Nanobody substitutions against a bacterial toxin

This site on a bacterial toxin poses a mixed chemical problem. Hydrophobic and aromatic side chains lie on strands and loops among aspartates and an arginine, so a binder has to cover the greasy surface without stranding charged groups away from water or a partner.

The target sequence is: MKAVAFSPAAEADLGEIWDYSADKWGPDQADDYIDAIRDACDALAQGTRHGRPSEVLPDFQKYLCGSHVIYFLDYPDHLDVIRVLHQRQDVERHL

The starting binder, a nanobody (VHH), is: QGQLVESGGGLVQPGGSLRLSCADAGDINDYTLMAWYRQAPGKERELVARILSESMIPYADFVKGRFTISRDNAKSTLYLQMNSLKPEDTAMYYCARVDILRLGGFYWGQGTRVTVSA

A model of the two together, with the target as the first chain:
Amino acid sequence: MKAVAFSPAAEADLGEIWDYSADKWGPDQADDYIDAIRDACDALAQGTRHGRPSEVLPDFQKYLCGSHVIYFLDYPDHLDVIRVLHQRQDVERHL
Amino acid sequence: QGQLVESGGGLVQPGGSLRLSCADAGDINDYTLMAWYRQAPGKERELVARILSESMIPYADFVKGRFTISRDNAKSTLYLQMNSLKPEDTAMYYCARVDILRLGGFYWGQGTRVTVSA
């Protein structure tokens, strides 16, 4: 099974998501949501879930998880999560 | 914004080595993802290697063990050390970068030609 690595920007993204979610719904719900995102990343690495290619950013893939889009690069030996952005931000930046 | 200038290409015999350089006029930092791509005549451009940090240096399968990507942030320079060159490595080699904070501003240099003649 491939390892999953998070860029410094993706780690910051997850922290911001946790902070927002904890403020709105409490820390238990925030933990659950972050866990769902991490589980999706593991599934992408295992190949049990599949991203869609980005036509704008060569070799990047994206996957919608909850309200956020996971941007990642898939390699033979591991999967790198580069950003995790709210889907509204994705539309404004790339669509 | 920035400009990428590749150098170090040339004609080399099979089994030989070359070191490619890519000078970036802009700053290189932990949020600058840089890569080498290549394009052989009549083929699509393909990833050779990428670097974001010391822990994020993936290589394409066809060059693993022969090529080494590295960078010197203080000199704003990306390198590709190419060893054990084969005729199938003949291509135009391009340096590329993207800013992962913006997920945009992707651009290429003009390329440097590598010819490995049997």
């Amino acid at each position: 099974m491939k390892a999953v690595a998070f860029s410094p920007a993706a780690e910051a993204d997850l922290g911001e998501i946790w902070d927002y979610s904890a403020d709105k719904w409490g820390p238990d719900q925030a933990d659950d949501y972050i866990d769902a995102i991490r589980d999706a990343c593991d599934a992408l690495a295992q190949g049990t879930r599949h991203g869609r290619p980005s036509e704008v950013l060569p070799d990047f893939q994206k996957y919608l998880c909850g309200s956020h889009v996971i941007y990642f690069l898939d390699y033979p030996d591991h999967l790198d999560v580069i950003r995790v952005l709210h889907q509204r931000q994705d539309v404004e930046r790339h669509l | 914004q920035g400009q990428l200038v590749e150098s170090g290409g040339g004609l080399v015999q099979p089994g030989g080595s070359l070191r490619l350089s890519c000078a970036d006029a802009g700053d290189i930092n932990d949020y600058t993802l840089m890569a080498w791509y290549r394009q052989a005549p009549g083929k699509e451009r393909e990833l050779v290697a990428r670097i974001l940090s010391e822990s994020m240096i993936p290589y394409a399968d066809f060059v693993k063990g022969r090529f080494t990507i590295s960078r010197d942030n203080a000199k704003s320079t990306l390198y590709l050390q190419m060893n054990s060159l084969k005729p199938e490595d003949t291509a135009m080699y391009y340096c590329a970068r993207v800013d992962i904070l913006r997920l945009g501003g992707f651009y290429w240099g003009q390329g440097t030609r590598v010819t490995v003649s049997a």

Numbering runs sequentially along each chain, not by an antibody scheme, and CDR1 to CDR3 are the binder's antigen-binding loops. All structures and binding changes here are computed predictions, not observations. Each trial makes substitutions in the incumbent, the best binder so far.

Trial 1. What does Ile100→Leu do in CDR3?

Result: The predicted effect is negative, and the starting design stays. Binder Ile100 rests against target Ile82 and makes a backbone hydrogen bond to target Arg83. Leucine is the same size but branches farther from the backbone. The variant cannot be placed reliably, so its contacts offer no explanation.

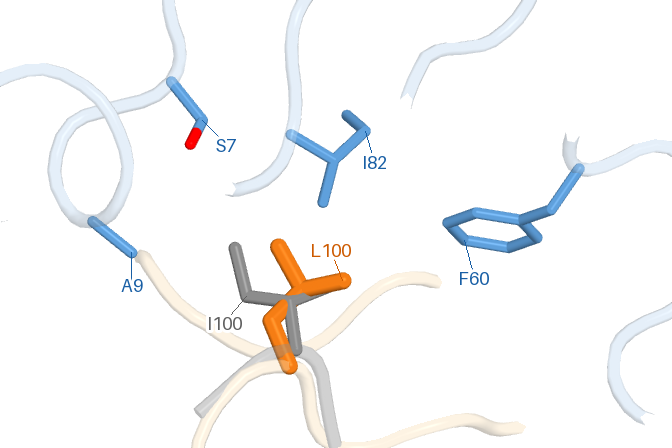
Ile100→Leu is laid onto the earlier pose near target Ala9 and Ile82, with the old side chain gray, the new one orange and target residues blue. In every panel, a dashed line is a polar contact in that particular model; the text goes by what most predictions agree on, which may be fewer bonds.

Trial 2. How does Leu103→Thr + Phe106→Trp fare in the same loop?

Result: This variant is predicted to bind more weakly and is dropped. Binder Leu103 lies against target Leu57, Tyr71 and Arg83, and binder Phe106 against target Pro58. Threonine offers less hydrophobic surface and tryptophan needs more room, but the new pose is uncertain and neither can be singled out.

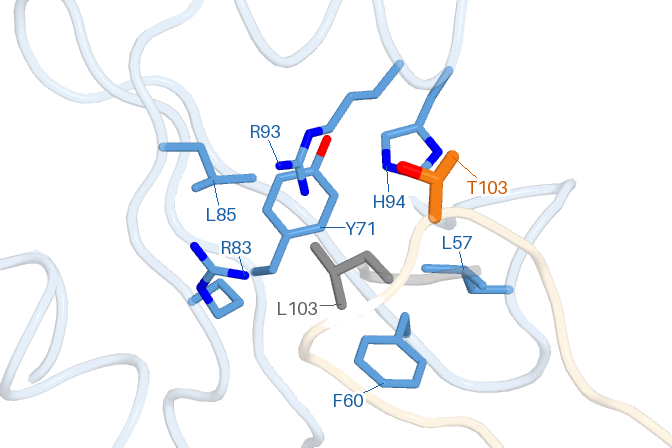
Leu103→Thr is overlaid on the earlier pose near target Leu57, Tyr71 and Arg83.

Trial 3. What about Phe106→Tyr alone?

Result: Predicted affinity is higher, and Tyr106 is carried forward. The ring still meets target Pro58, while binder Val98 gains contact with target Phe60. The added hydroxyl has no evident partner, so the benefit may come from how the loop settles.

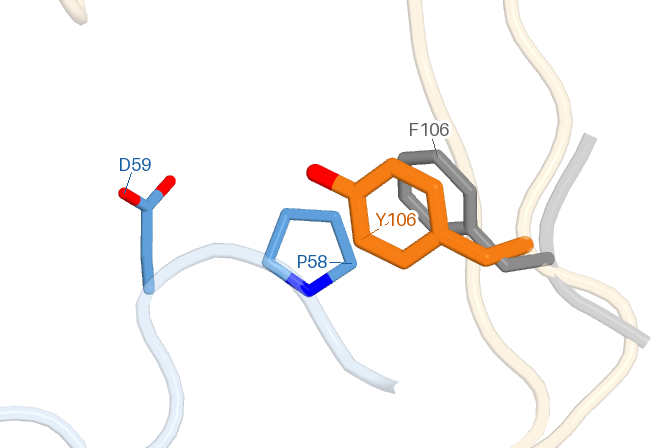
Phe106→Tyr is shown beside target Pro58 and Asp59.

Trial 4. What follows from Pro58→Tyr + Arg102→Ser, in CDR2 and CDR3?

Result: The design is predicted to bind far more tightly and becomes the incumbent. Binder Tyr58 keeps proline's contacts with target Tyr75 and His78 and adds Pro76. Binder residue 102 stays peripheral, grazing target Val91 as arginine and both Arg83 and Val91 as serine. Broader aromatic packing is a plausible cause, though the two substitutions are not separated.

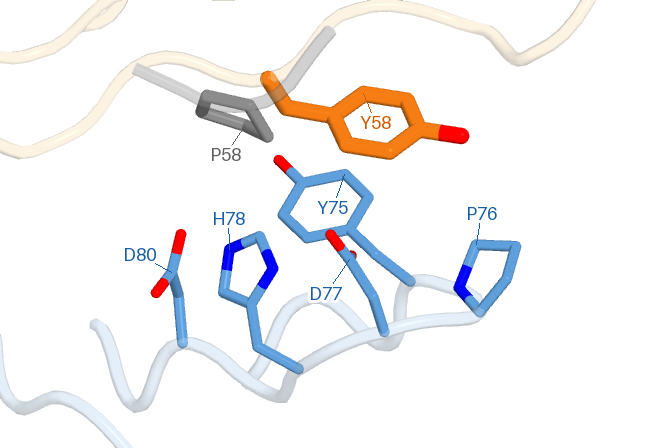
Pro58→Tyr appears with target Tyr75, Pro76 and His78.

Trial 5. How does CDR3 respond to Leu103→Ile?

Result: The variant is inferior by the score, so leucine stays. Leucine reaches target Leu57, Tyr71, Arg83 and Val91, whereas isoleucine keeps only Leu57 and Arg83. Since both are hydrophobic, this patch seems to select for shape.

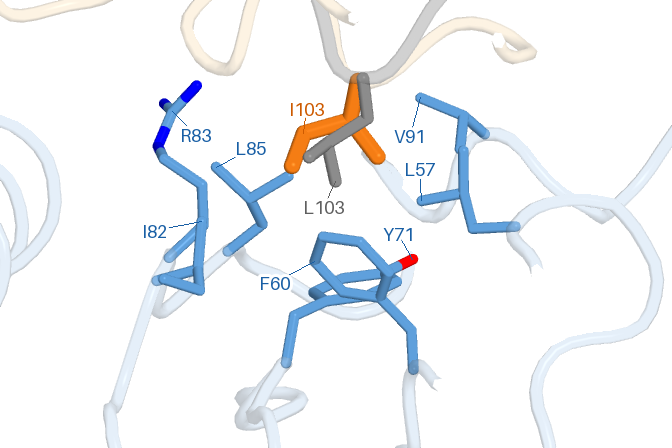
Leu103→Ile is shown among target Leu57, Tyr71, Arg83 and Val91.

Trial 6. What happens with Arg50→Tyr in CDR2?

Result: Predicted affinity is lower, and arginine remains. Binder Arg50 forms a salt bridge with target Asp59, touches Leu73 and hydrogen-bonds to Tyr75. Tyrosine lies against target Leu73 and Tyr75 and hydrogen-bonds to His78 and Asp80. Binder Tyr58 also loses target Pro76, and binder Leu103 loses target Leu57. The new bonds apparently do not repay the lost charge pair and packing.

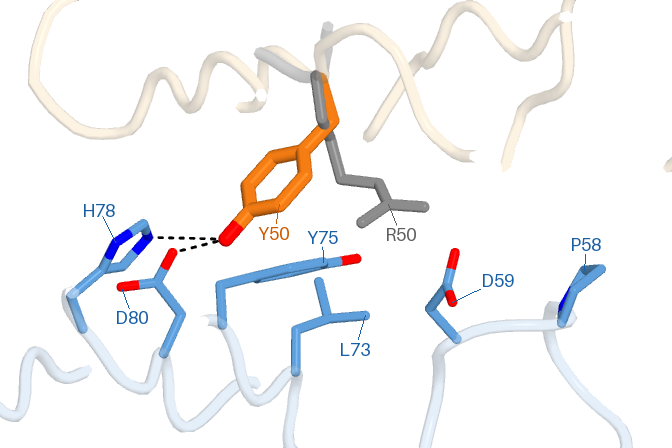
Arg50→Tyr is drawn with target Asp59, Tyr75, His78 and Asp80.

Trial 7. And Arg50→Lys, which keeps the charge?

Result: The predicted effect is negative, leaving the incumbent unchanged. Lysine pairs with target Asp80 instead of Asp59, leaves Leu73 and touches Tyr75 without a hydrogen bond. Charge alone seems insufficient, perhaps because arginine's broad guanidinium group can serve several partners at once.

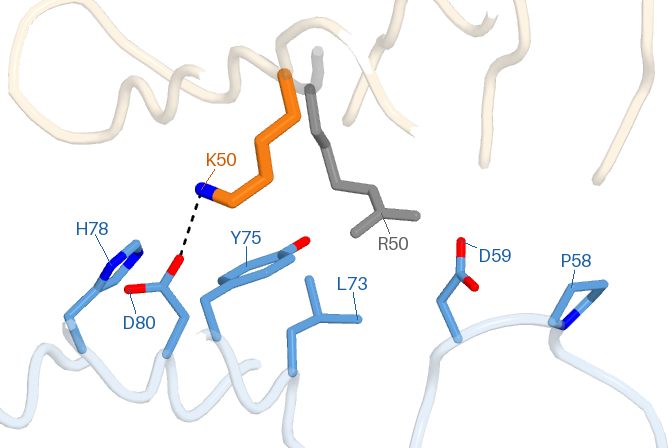
Arg50→Lys is drawn with target Asp59, Leu73, Tyr75 and Asp80.

Trial 8. What is the effect of Ile100→Gln?

Result: The variant is predicted to bind far more weakly and is set aside. In the incumbent, isoleucine touches target Ala9 as well as Ile82. Glutamine retains target Ile82 and the backbone bond to Arg83 but loses Ala9. That small difference does not by itself explain so large a drop.

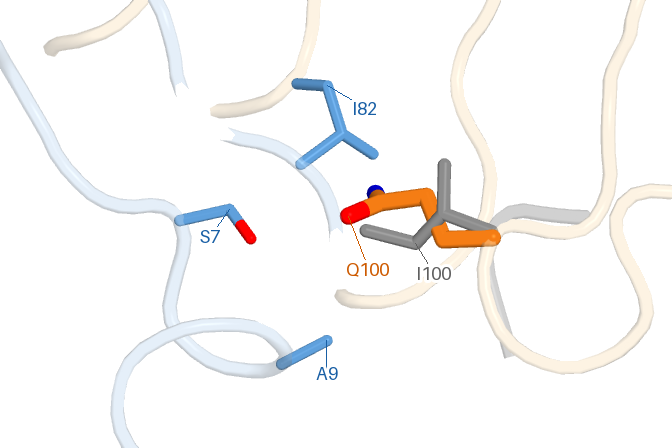
Ile100→Gln appears near target Ser7, Ala9 and Ile82.

Trial 9. How does Leu33→Ile + Tyr58→Trp + Leu101→Tyr + Ser102→Tyr fare, spanning all three loops?

Result: The combination is inferior by the score and is not kept. Binder residue 33 still meets target Phe60, and 101 keeps its backbone bond to target Arg83, while Tyr102 only brushes target Val91 and Glu92. Binder Trp58 holds target Tyr75 but loses Pro76 and His78. Elsewhere, binder Asp30 and Val98 gain target Pro8 and Leu57 respectively, while binder Ile100 and Leu103 lose target Ala9 and Arg83. Tryptophan may fit poorly, but it is not tested alone.

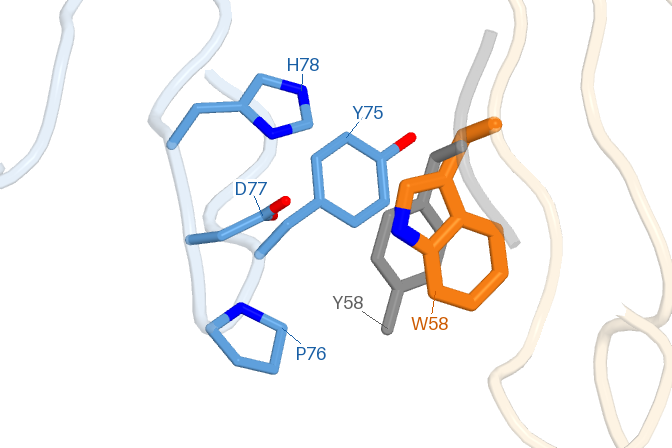
Tyr58→Trp is shown against target Tyr75, Pro76 and His78.

Trial 10. What does Met56→Thr + Tyr58→Val do in CDR2?

Result: Predicted affinity is far lower, and the incumbent stands. Binder Met56 spans target Phe6, Ser7 and Asp80, while binder Tyr58 covers target Tyr75, Pro76 and His78. The shorter replacements might fail to reach these surfaces, but no dependable pose emerges to confirm it.

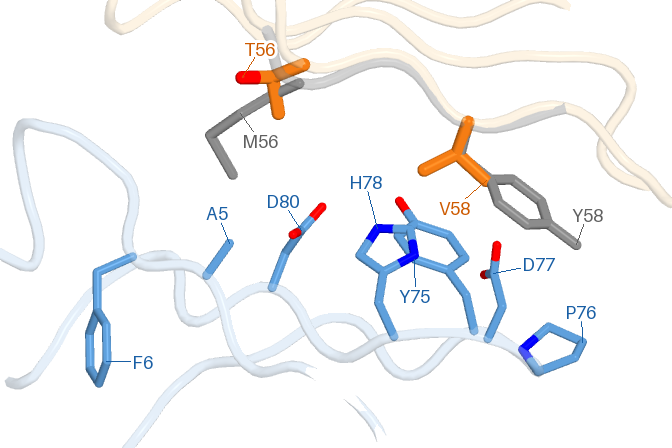
Met56→Thr + Tyr58→Val is overlaid on the earlier pose near target Phe6, Tyr75, His78 and Asp80.

Trial 11. How does Ile100→Leu behave in the present incumbent?

Result: The predicted effect is strongly negative, so isoleucine is retained. Leucine keeps target Ile82 and the backbone bond to Arg83 but loses Ala9. Binder Leu33 also loses target Phe60, while binder Val98 gains target Leu57. With size unchanged, the position of the branch probably matters.

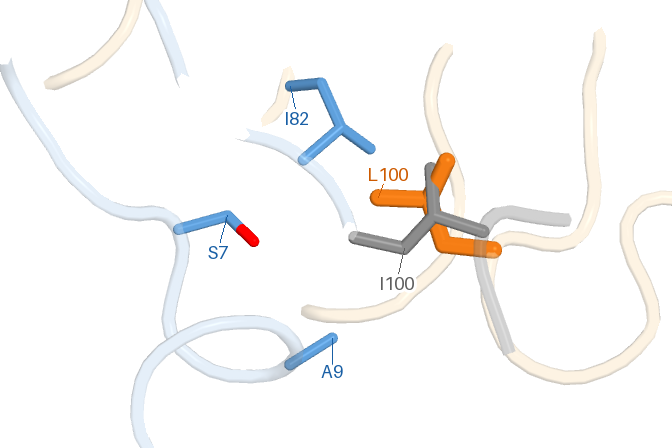
Ile100→Leu appears near target Ser7, Ala9 and Ile82.

Trial 12. What comes of Arg50→Met + Met56→His?

Result: This pair is far inferior by the score and is discarded. Binder Met50 keeps target Leu73 but loses the polar links to Asp59 and Tyr75. Binder His56 touches and hydrogen-bonds to target Asp80 but leaves Phe6 and Ser7. Binder Tyr37, Leu47 and Val98 gain target Pro58, Asp59 and Leu57 respectively, while binder Leu103 loses that leucine. Either substitution could account for the decline.

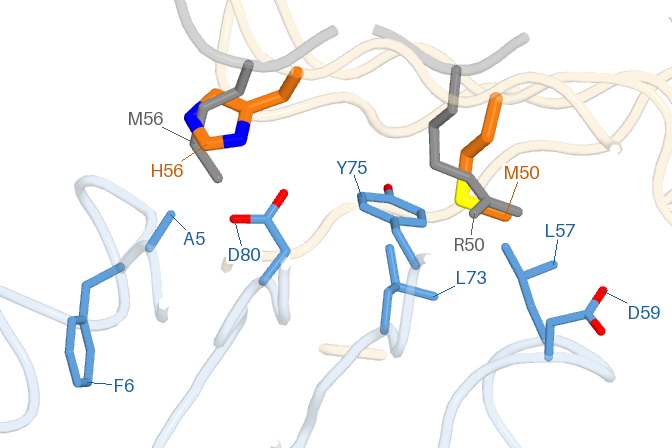
Arg50→Met + Met56→His is shown with target Phe6, Asp59, Leu73 and Asp80.

Trial 13. How does Tyr31→Asn + Ser53→Thr + Tyr58→His + Ser102→Thr fare, again spanning all three loops?

Result: The design is superior by the score, and all four substitutions are carried forward. Binder Thr53 meets target Pro8, where serine has no steady contact, possibly thanks to its extra methyl group. Binder Asn31 only grazes target Ala9, which tyrosine rests against. Binder His58 keeps target Tyr75 and His78 without Pro76, and binder Thr102 stays marginal. The Pro8 contact may help, but credit belongs to the set.

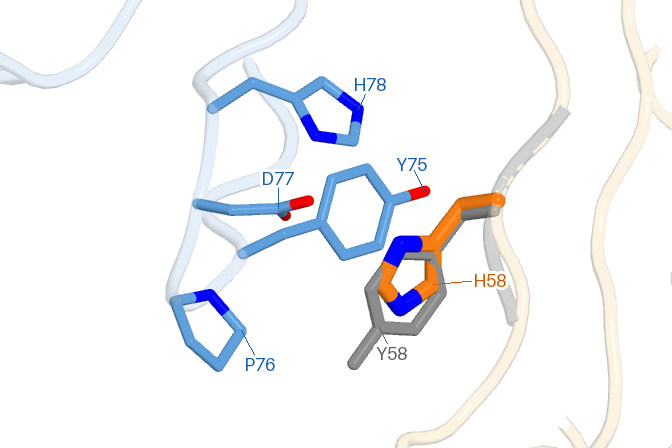
Tyr58→His is shown against target Tyr75, Pro76 and His78.

Trial 14. What does Ile100→Thr do?

Result: Predicted affinity is about the same, and the incumbent keeps isoleucine. Threonine holds target Ile82 and the backbone bond to Arg83. It loses target Ala9 just as leucine and glutamine do, so that contact is unlikely to be decisive. Threonine and isoleucine both branch at the beta carbon, which may steady the loop's backbone.

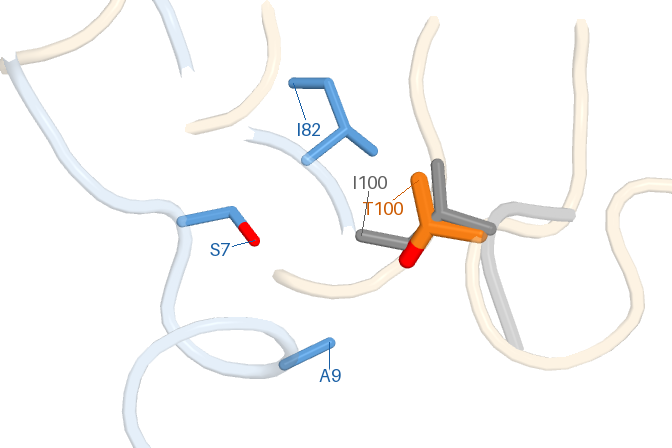
Ile100→Thr appears near target Ser7, Ala9 and Ile82.

Trial 15. What happens with Met56→Arg?

Result: The variant is predicted to bind far more weakly, and methionine stays. Arginine makes a salt bridge with target Asp80 but gives up Phe6 and Ser7. Binder Leu52, Thr53 and His58 lose target Ser7, Pro8 and His78 respectively, although binder Tyr37 gains packing against target Asp59. The charge pair appears to come at the cost of fit across CDR2.

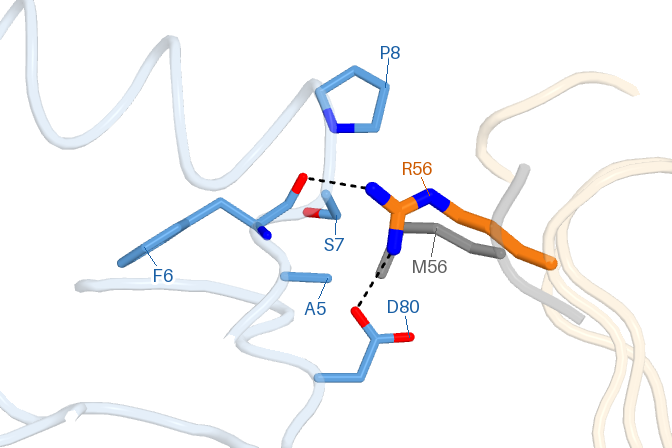
Met56→Arg is drawn with target Phe6, Ser7, Pro8 and Asp80.

Trial 16. How does CDR3 respond to Leu103→Arg + Gly104→Leu?

Result: The predicted effect is negative, and neither is adopted. Binder Arg103 leaves leucine's patch to lie against target Arg93, with a hydrogen bond between their backbones. Binder Leu104 finds no steady partner, where glycine skims target Leu57. Binder Ile100 trades target Ala9 for Leu95, and binder Leu101 loses its backbone bond to target Arg83, suggesting a displaced loop.

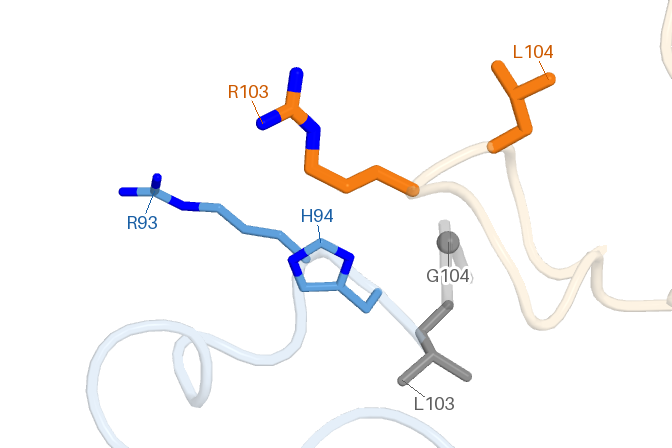
Leu103→Arg + Gly104→Leu is shown near target Arg93 and His94, with the old binder laid onto the new pose.

The best design overall comes from trial 13 and is predicted to bind far more tightly than the start, with a confidently modelled interface. Its net change is Tyr31→Asn + Ser53→Thr + Pro58→His + Arg102→Thr + Phe106→Tyr.

Its sequence is: QGQLVESGGGLVQPGGSLRLSCADAGDINDNTLMAWYRQAPGKERELVARILTESMIHYADFVKGRFTISRDNAKSTLYLQMNSLKPEDTAMYYCARVDILTLGGYYWGQGTRVTVSA

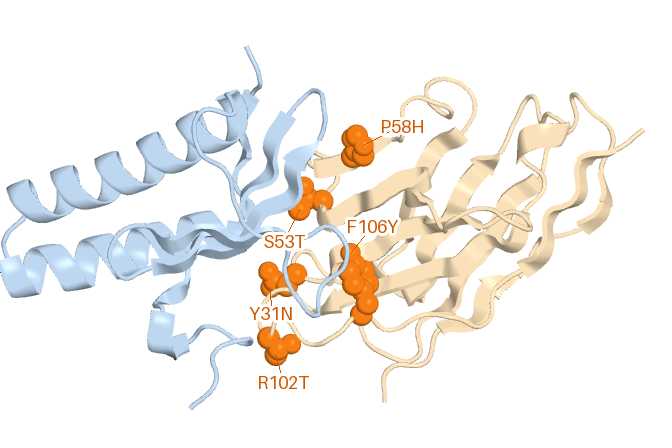
The whole complex shows the target pale blue, the binder pale orange and side chains that differ from the start as orange spheres.

What does this target want from a binder? In CDR2, the predictions favor Arg50 linking target Asp59 and Tyr75, and Met56 lying across target Phe6, Ser7 and Asp80. They also favor tyrosine or histidine at binder position 58, against target Tyr75 and His78, though that evidence comes only from combined substitutions.

In CDR3, they favor a beta-branched residue at 100 against target Ile82, backbone bonds from 100 and 101 to target Arg83, leucine at 103 in the patch around target Leu57 and Tyr71, and tyrosine at 106 over target Pro58 and Phe60. They argue against swapping leucine and isoleucine at binder positions 100 and 103, and against surrendering the contacts of binder Arg50 or Met56 for a new polar bond to target Asp80.